# Fitting a two-helix minibinder to a PF04338 family protein

A tryptophan sits on a helix of this target, among leucines and a methionine, and the site runs from there to a set of strands rich in phenylalanine. The target is a PF04338 family protein from Bacteriovoracales, and the binder has 73 residues.

Target sequence: MTKLTITLFLLLTSFTTWSQEEVYTVIIRKQEVKKQSRWSLADWLATKRRISLMDQWLALNTESNIFEFVLDYSKFTFDEETSTPEKEFKSDVGKFKMYVTFLGLEAEADQNKSEIETRKLNLSARILGSSAQTTHFNLLFGKKWLNTKNYGDHAPLFFGIDGDLYLLNFLGLSGSFEKIKKKSANDYELTGEQSRYGAFLELWFLRLYYEKRFDHFYFKDTAGQNNRVKRDGDAFGIAIYL

Starting binder: SPLEKFIEIVINKFAMQKKMHALLKKMVEAKKSGDPDSEKKVEEIREEMEKSFEKFLKTQASLIAQLIKEFDN

All structures and changes in binding described here are computed, not measured. Each variant changes the binder and is compared with the reference, the best design up to that point.

## M49I

Binder M49, on helix 2, rests against target M54 and L58. Does M49I damage binding?

It does; predicted binding suffers, and the starting design remains the reference. The variant has no reliable pose, so its contacts are unknown. Isoleucine branches close to the backbone and may lack the reach and flexibility that methionine brings to this patch.

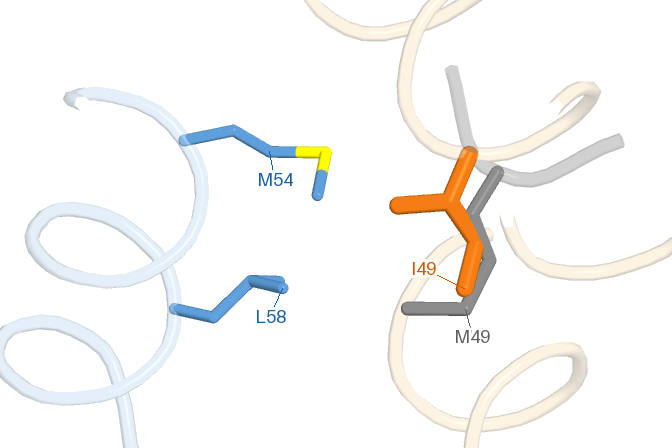
M49I beside target M54 and L58, with the old side chain in gray, the new one in orange and target residues in blue. Here and below, any dashes link polar atoms that lie close in one sampled model; the text follows the consensus of the predictions, so the two can differ.

## M20V

Binder M20, on helix 1, lies against target M54, W57 and L58. Is it true that M20V would impair recognition?

True, predicted recognition is impaired, and the change is dropped. Again no trustworthy pose emerges. Valine is probably too short to span this hydrophobic surface, and it is less suited to a helix.

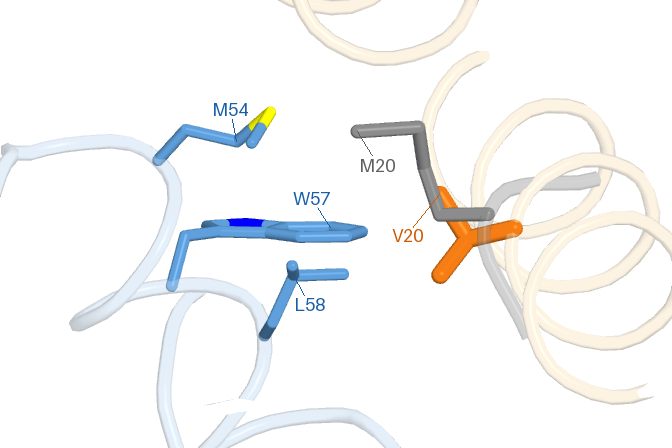
M20V beside target M54, W57 and L58.

## D72L

Binder D72, at the end of helix 2, only grazes target K179. Is D72L likely to make the binder stickier?

No, predicted binding is about the same, and the reference stays. L72 finds no lasting partner, while helix 1 gains some contacts and loses others. The aspartate's charge apparently contributes little.

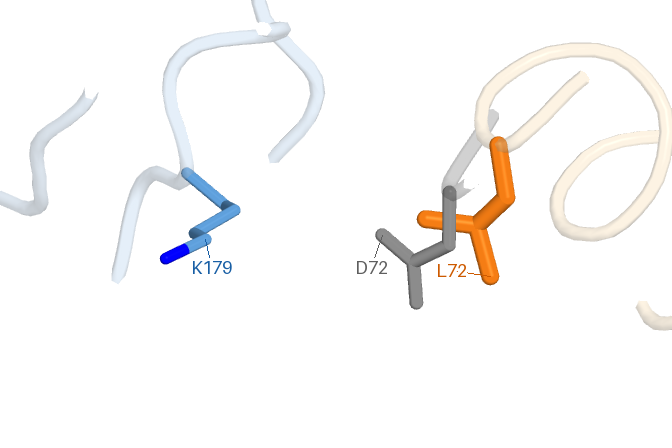
D72L near target K179.

## K13L

Binder K13, on helix 1, hydrogen-bonds to target N61 and the backbone of R126, and leans on I127. Does K13L disrupt the association?

No, the predicted association is promoted, and this becomes the reference. L13 keeps the I127 contact without the hydrogen bonds. Elsewhere, binder Q17 meets target F102 and the binder's tail gains hydrogen bonds, though V10, M20 and H21 each lose a contact. An uncharged side chain may sit more comfortably than lysine beside the target's hydrophobic residues and R126.

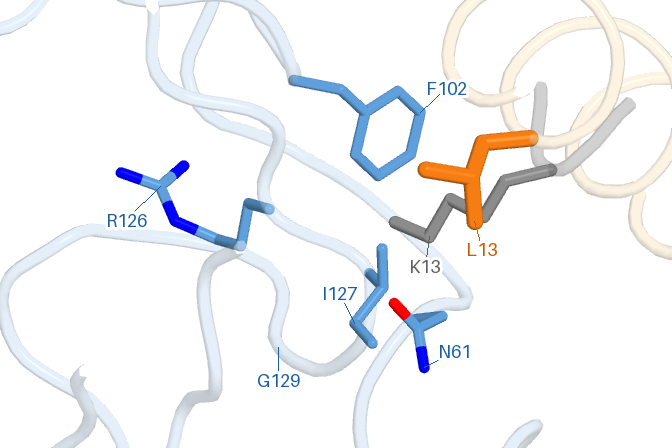
K13L among target N61, F102, R126, I127 and G129.

## L13Q/E39P

Binder L13 touches target I127, while E39, on helix 2, has no stable partner. Should I expect L13Q/E39P to leave binding intact, or change it?

Expect a change for the better in predicted binding; both changes carry forward. Q13 lies against target F102 and I127 and hydrogen-bonds to the I127 backbone, while P39 stays off the interface. Glutamine plausibly restores hydrogen bonding without restoring charge, but proline could act through the binder's shape, so neither takes sole credit.

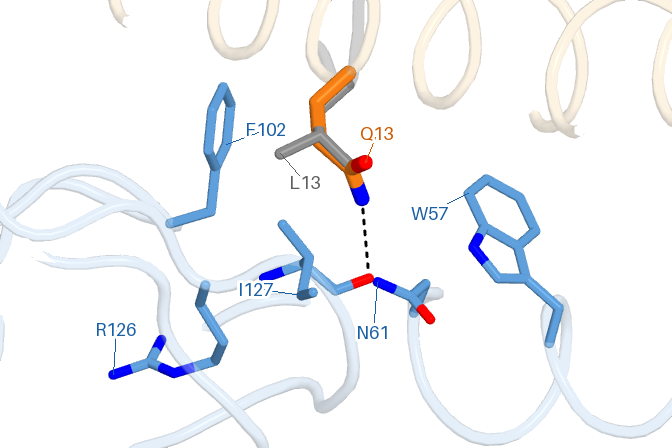
L13Q among target W57, N61, F102, R126 and I127.

## F53M

Binder F53, on helix 2, covers target L53, M54 and W57. Does F53M damage binding?

It doesn't; predicted binding is stable, and the reference is kept. M53 still meets target M54 and W57, though not L53. A long, flexible hydrophobic chain seems able to stand in for the ring.

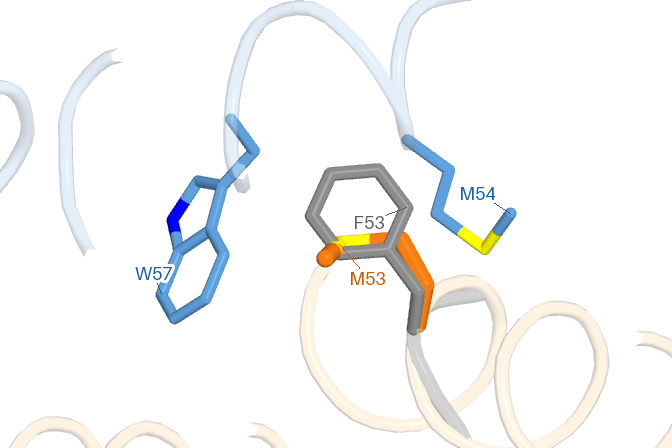
F53M beside target M54 and W57, with the old binder laid onto the new pose.

## L3P/E50A/N73S

Binder L3 touches target F141, and E50 touches target M54. The binder's terminal N73 hydrogen-bonds to the backbone of target I180 and K182 and rests on K182 and T191. Would L3P/E50A/N73S impair recognition?

Yes, predicted recognition is impaired, and the set is discarded. P3 keeps F141, A50 scarcely reaches M54, and S73 trades the asparagine's contacts for a hydrogen bond from its own backbone to target K181. Shortening the side chains at 50 and 73 may be the cost, but no change is isolated.

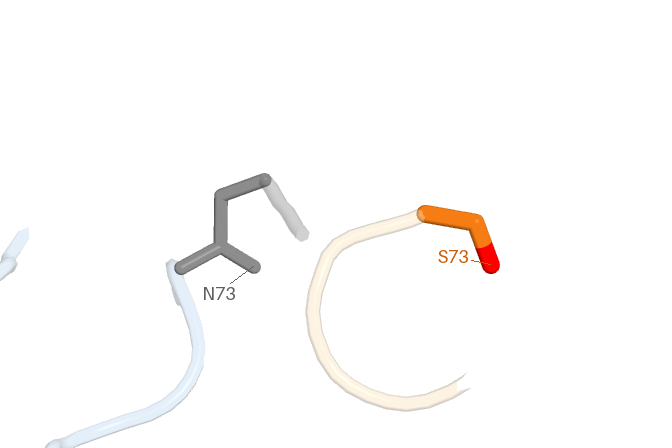
N73S, with the old binder laid onto the new pose and no target residue close enough to be drawn.

## V10I/F53I

Binder V10, on helix 1, sits against target F102 and L103, and binder F53 against target L53, M54 and W57. Is V10I/F53I likely to make the binder stickier?

No, it is predicted to be less sticky, so the reference holds. Both isoleucines keep their partners, but the pose shifts. Binder M16 and Q17 lose target W57, and Q13 loses its hydrogen bond to I127. Extra bulk at 10 or branching at 53 could be displacing the helices.

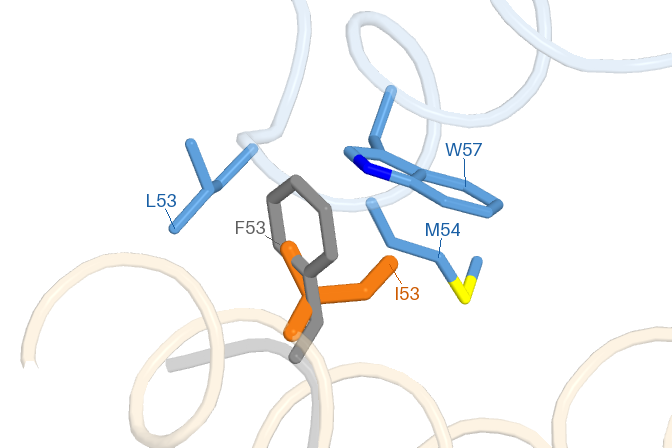
F53I beside target L53, M54 and W57, with the old binder laid onto the new pose.

## P2L/F14Y/Q17I

Along helix 1, binder P2 touches target F141, F14 touches F102, and Q17 touches W57. Does P2L/F14Y/Q17I disrupt the association?

Yes, the predicted association is severely disrupted, and none of it is kept. L2 and Y14 retain their partners, and I17 adds target N61 and F102 to W57, so the contacts don't explain the drop. Tyrosine's hydroxyl or the loss of glutamine's polar tip might be responsible.

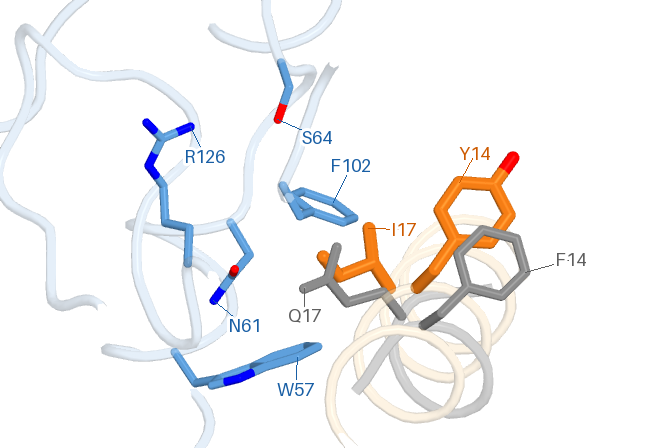
Q17I and F14Y among target W57, N61, S64, F102 and R126.

## H21N

Binder H21, on helix 1, leans on target T62. Should I expect H21N to leave binding intact, or change it?

Expect predicted binding to stay intact; the reference keeps its histidine. N21 only brushes target Q31 and T62, which suggests that the ring adds little in this design.

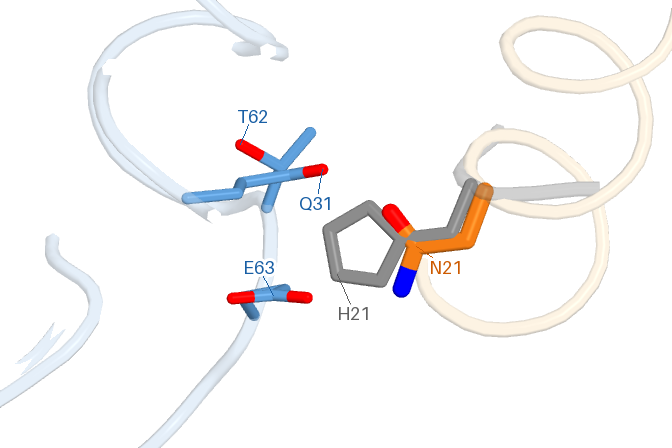
H21N near target Q31, T62 and E63, with the old binder laid onto the new pose.

## P2A

Binder P2, at the start of helix 1, rests on target F141. Does P2A damage binding?

It doesn't; computed binding holds steady, and the reference is unchanged. A2 still touches F141, and binder E70 swaps a backbone hydrogen bond to target K181 for a salt bridge. Proline's ring appears dispensable here.

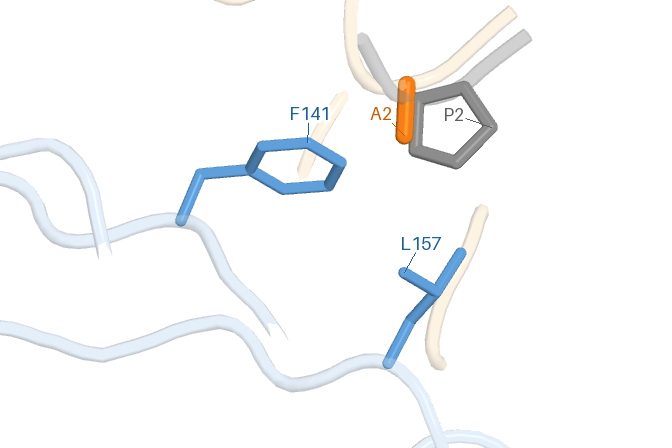
P2A near target F141 and L157.

## P2I/L3P/V42A

Binder P2 and L3 both touch target F141, while V42, on helix 2, makes no lasting target contact. Is it true that P2I/L3P/V42A would impair recognition?

Not true; predicted recognition improves, giving a new reference. I2 and P3 both meet F141, and A42 stays clear of the target. Binder F6 gains target F159, V10 gains A125 and F14 gains T101, while I9, Q17 and E70 each lose a contact.

Helix 1 may be settling better onto the strands, with proline well tolerated so near its start. L3P also appeared in a set that fared worse, so the gain belongs to the combination.

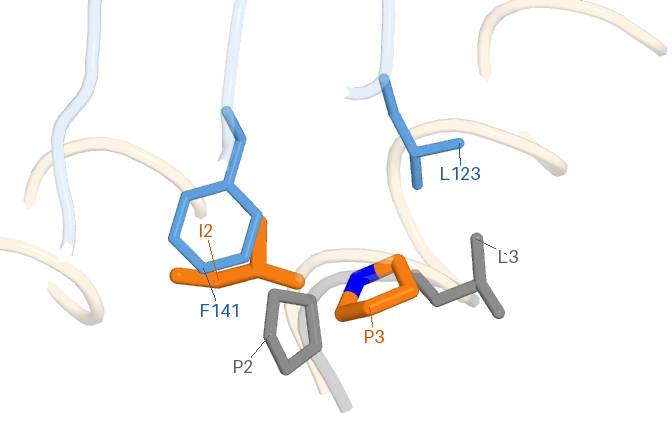
L3P and P2I beside target L123 and F141, with the old binder laid onto the new pose.

## R46W/L57V/F71R

On helix 2, binder R46 hydrogen-bonds to target Y24 and forms a salt bridge with D55, and binder L57 grazes target L53. Binder F71 nestles among target F141, L157, F158, F159 and K181. Is R46W/L57V/F71R likely to make the binder stickier?

No, it is predicted to be far less sticky and is set aside. No dependable pose remains. Removing a salt bridge and putting a charge into an aromatic cluster are both plausible causes, though their effects cannot be separated.

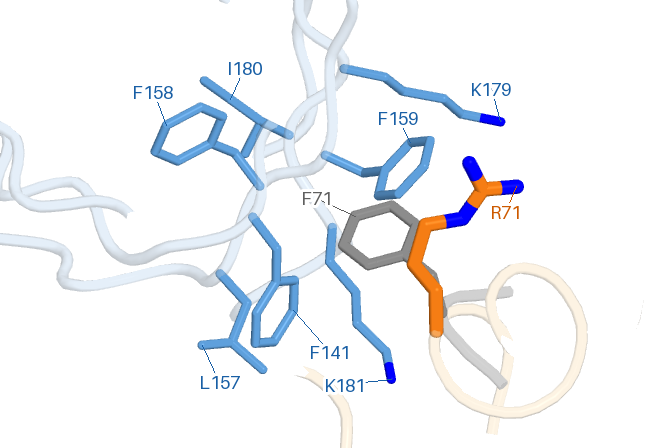
F71R among target F141, L157, F158, F159, K179, I180 and K181, with the variant laid onto the earlier design's pose.

## V28A/M49F/F53M

Binder V28 touches target I28, binder M49 touches target M54 and L58, and binder F53 touches target L53, M54 and W57. Does V28A/M49F/F53M disrupt the association?

Yes, the predicted association is badly disrupted, and the reference stands. The pose is too uncertain to read. F53M alone was tolerated in an earlier design, which points toward the other changes or the combination. Like isoleucine, a rigid ring may fit position 49 poorly.

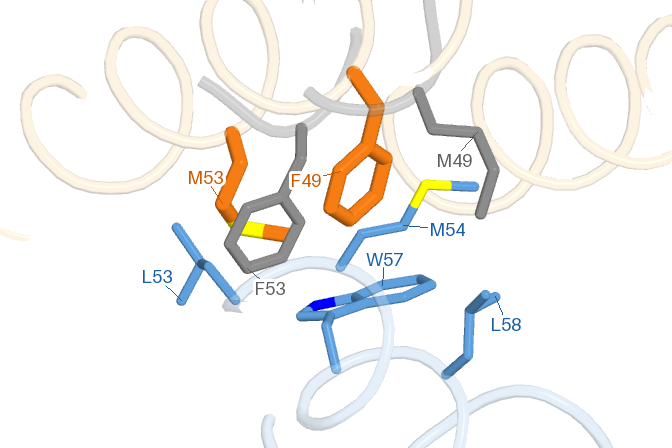
F53M and M49F beside target L53, M54, W57 and L58.

## V10S

Binder V10 now lies against target F102, L103 and A125. Should I expect V10S to leave binding intact, or change it?

Expect predicted binding to change for the better; serine is kept. S10 still touches F102 and L103 and adds a hydrogen bond to the F102 backbone, while binder P3 gains target L123. A small hydroxyl side chain probably satisfies that backbone without crowding it, consistent with the poorer result of the variant containing the larger isoleucine.

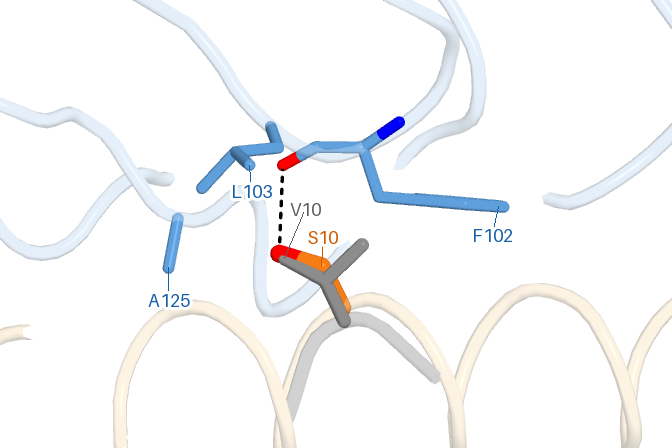
V10S beside target F102, L103 and A125.

## What this target wants from a binder

The best design carries P2I/L3P/V10S/K13Q/E39P/V42A. Its predicted binding is far better than the start's, and its interface is modelled with confidence.

Final binder: SIPEKFIEISINQFAMQKKMHALLKKMVEAKKSGDPDSPKKAEEIREEMEKSFEKFLKTQASLIAQLIKEFDN

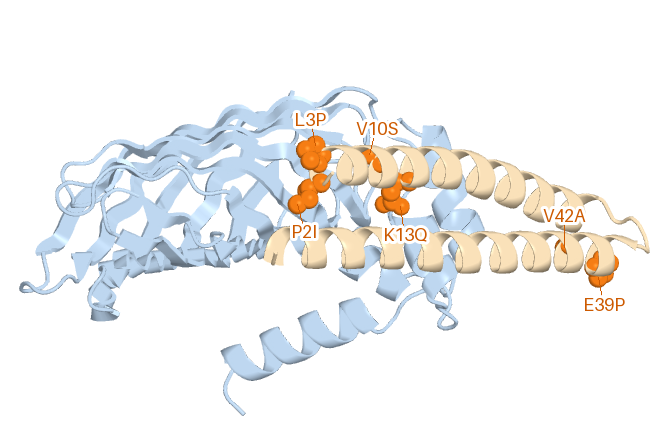
The final complex, with the target in pale blue, the binder in pale orange and side chains that differ from the start as orange spheres.

The predictions favor hydrophobic cover at both ends of the site. On the target's strands, binder I2, P3, F6 and F71 surround F141, with F6 and F71 also reaching F159. On the target's helices, binder M20, M49 and F53 cover the patch formed by M54, W57 and L58, and binder R46 pairs with target D55. Methionine is preferred at 20 and 49, while 53 accepts phenylalanine or methionine.

Between these patches, the predictions favor uncharged polar side chains that reach the target's backbone: a small serine at 10 and glutamine at 13, with Q17 retained beside them. Positions 2, 21 and 72 tolerate the single changes tried.

The predictions argue against the branched replacements M20V and M49I, and against lysine at 13. Arginine at 71, losing R46, and isoleucine at 10, 17 or 53 also deserve caution, although each appears only alongside other changes.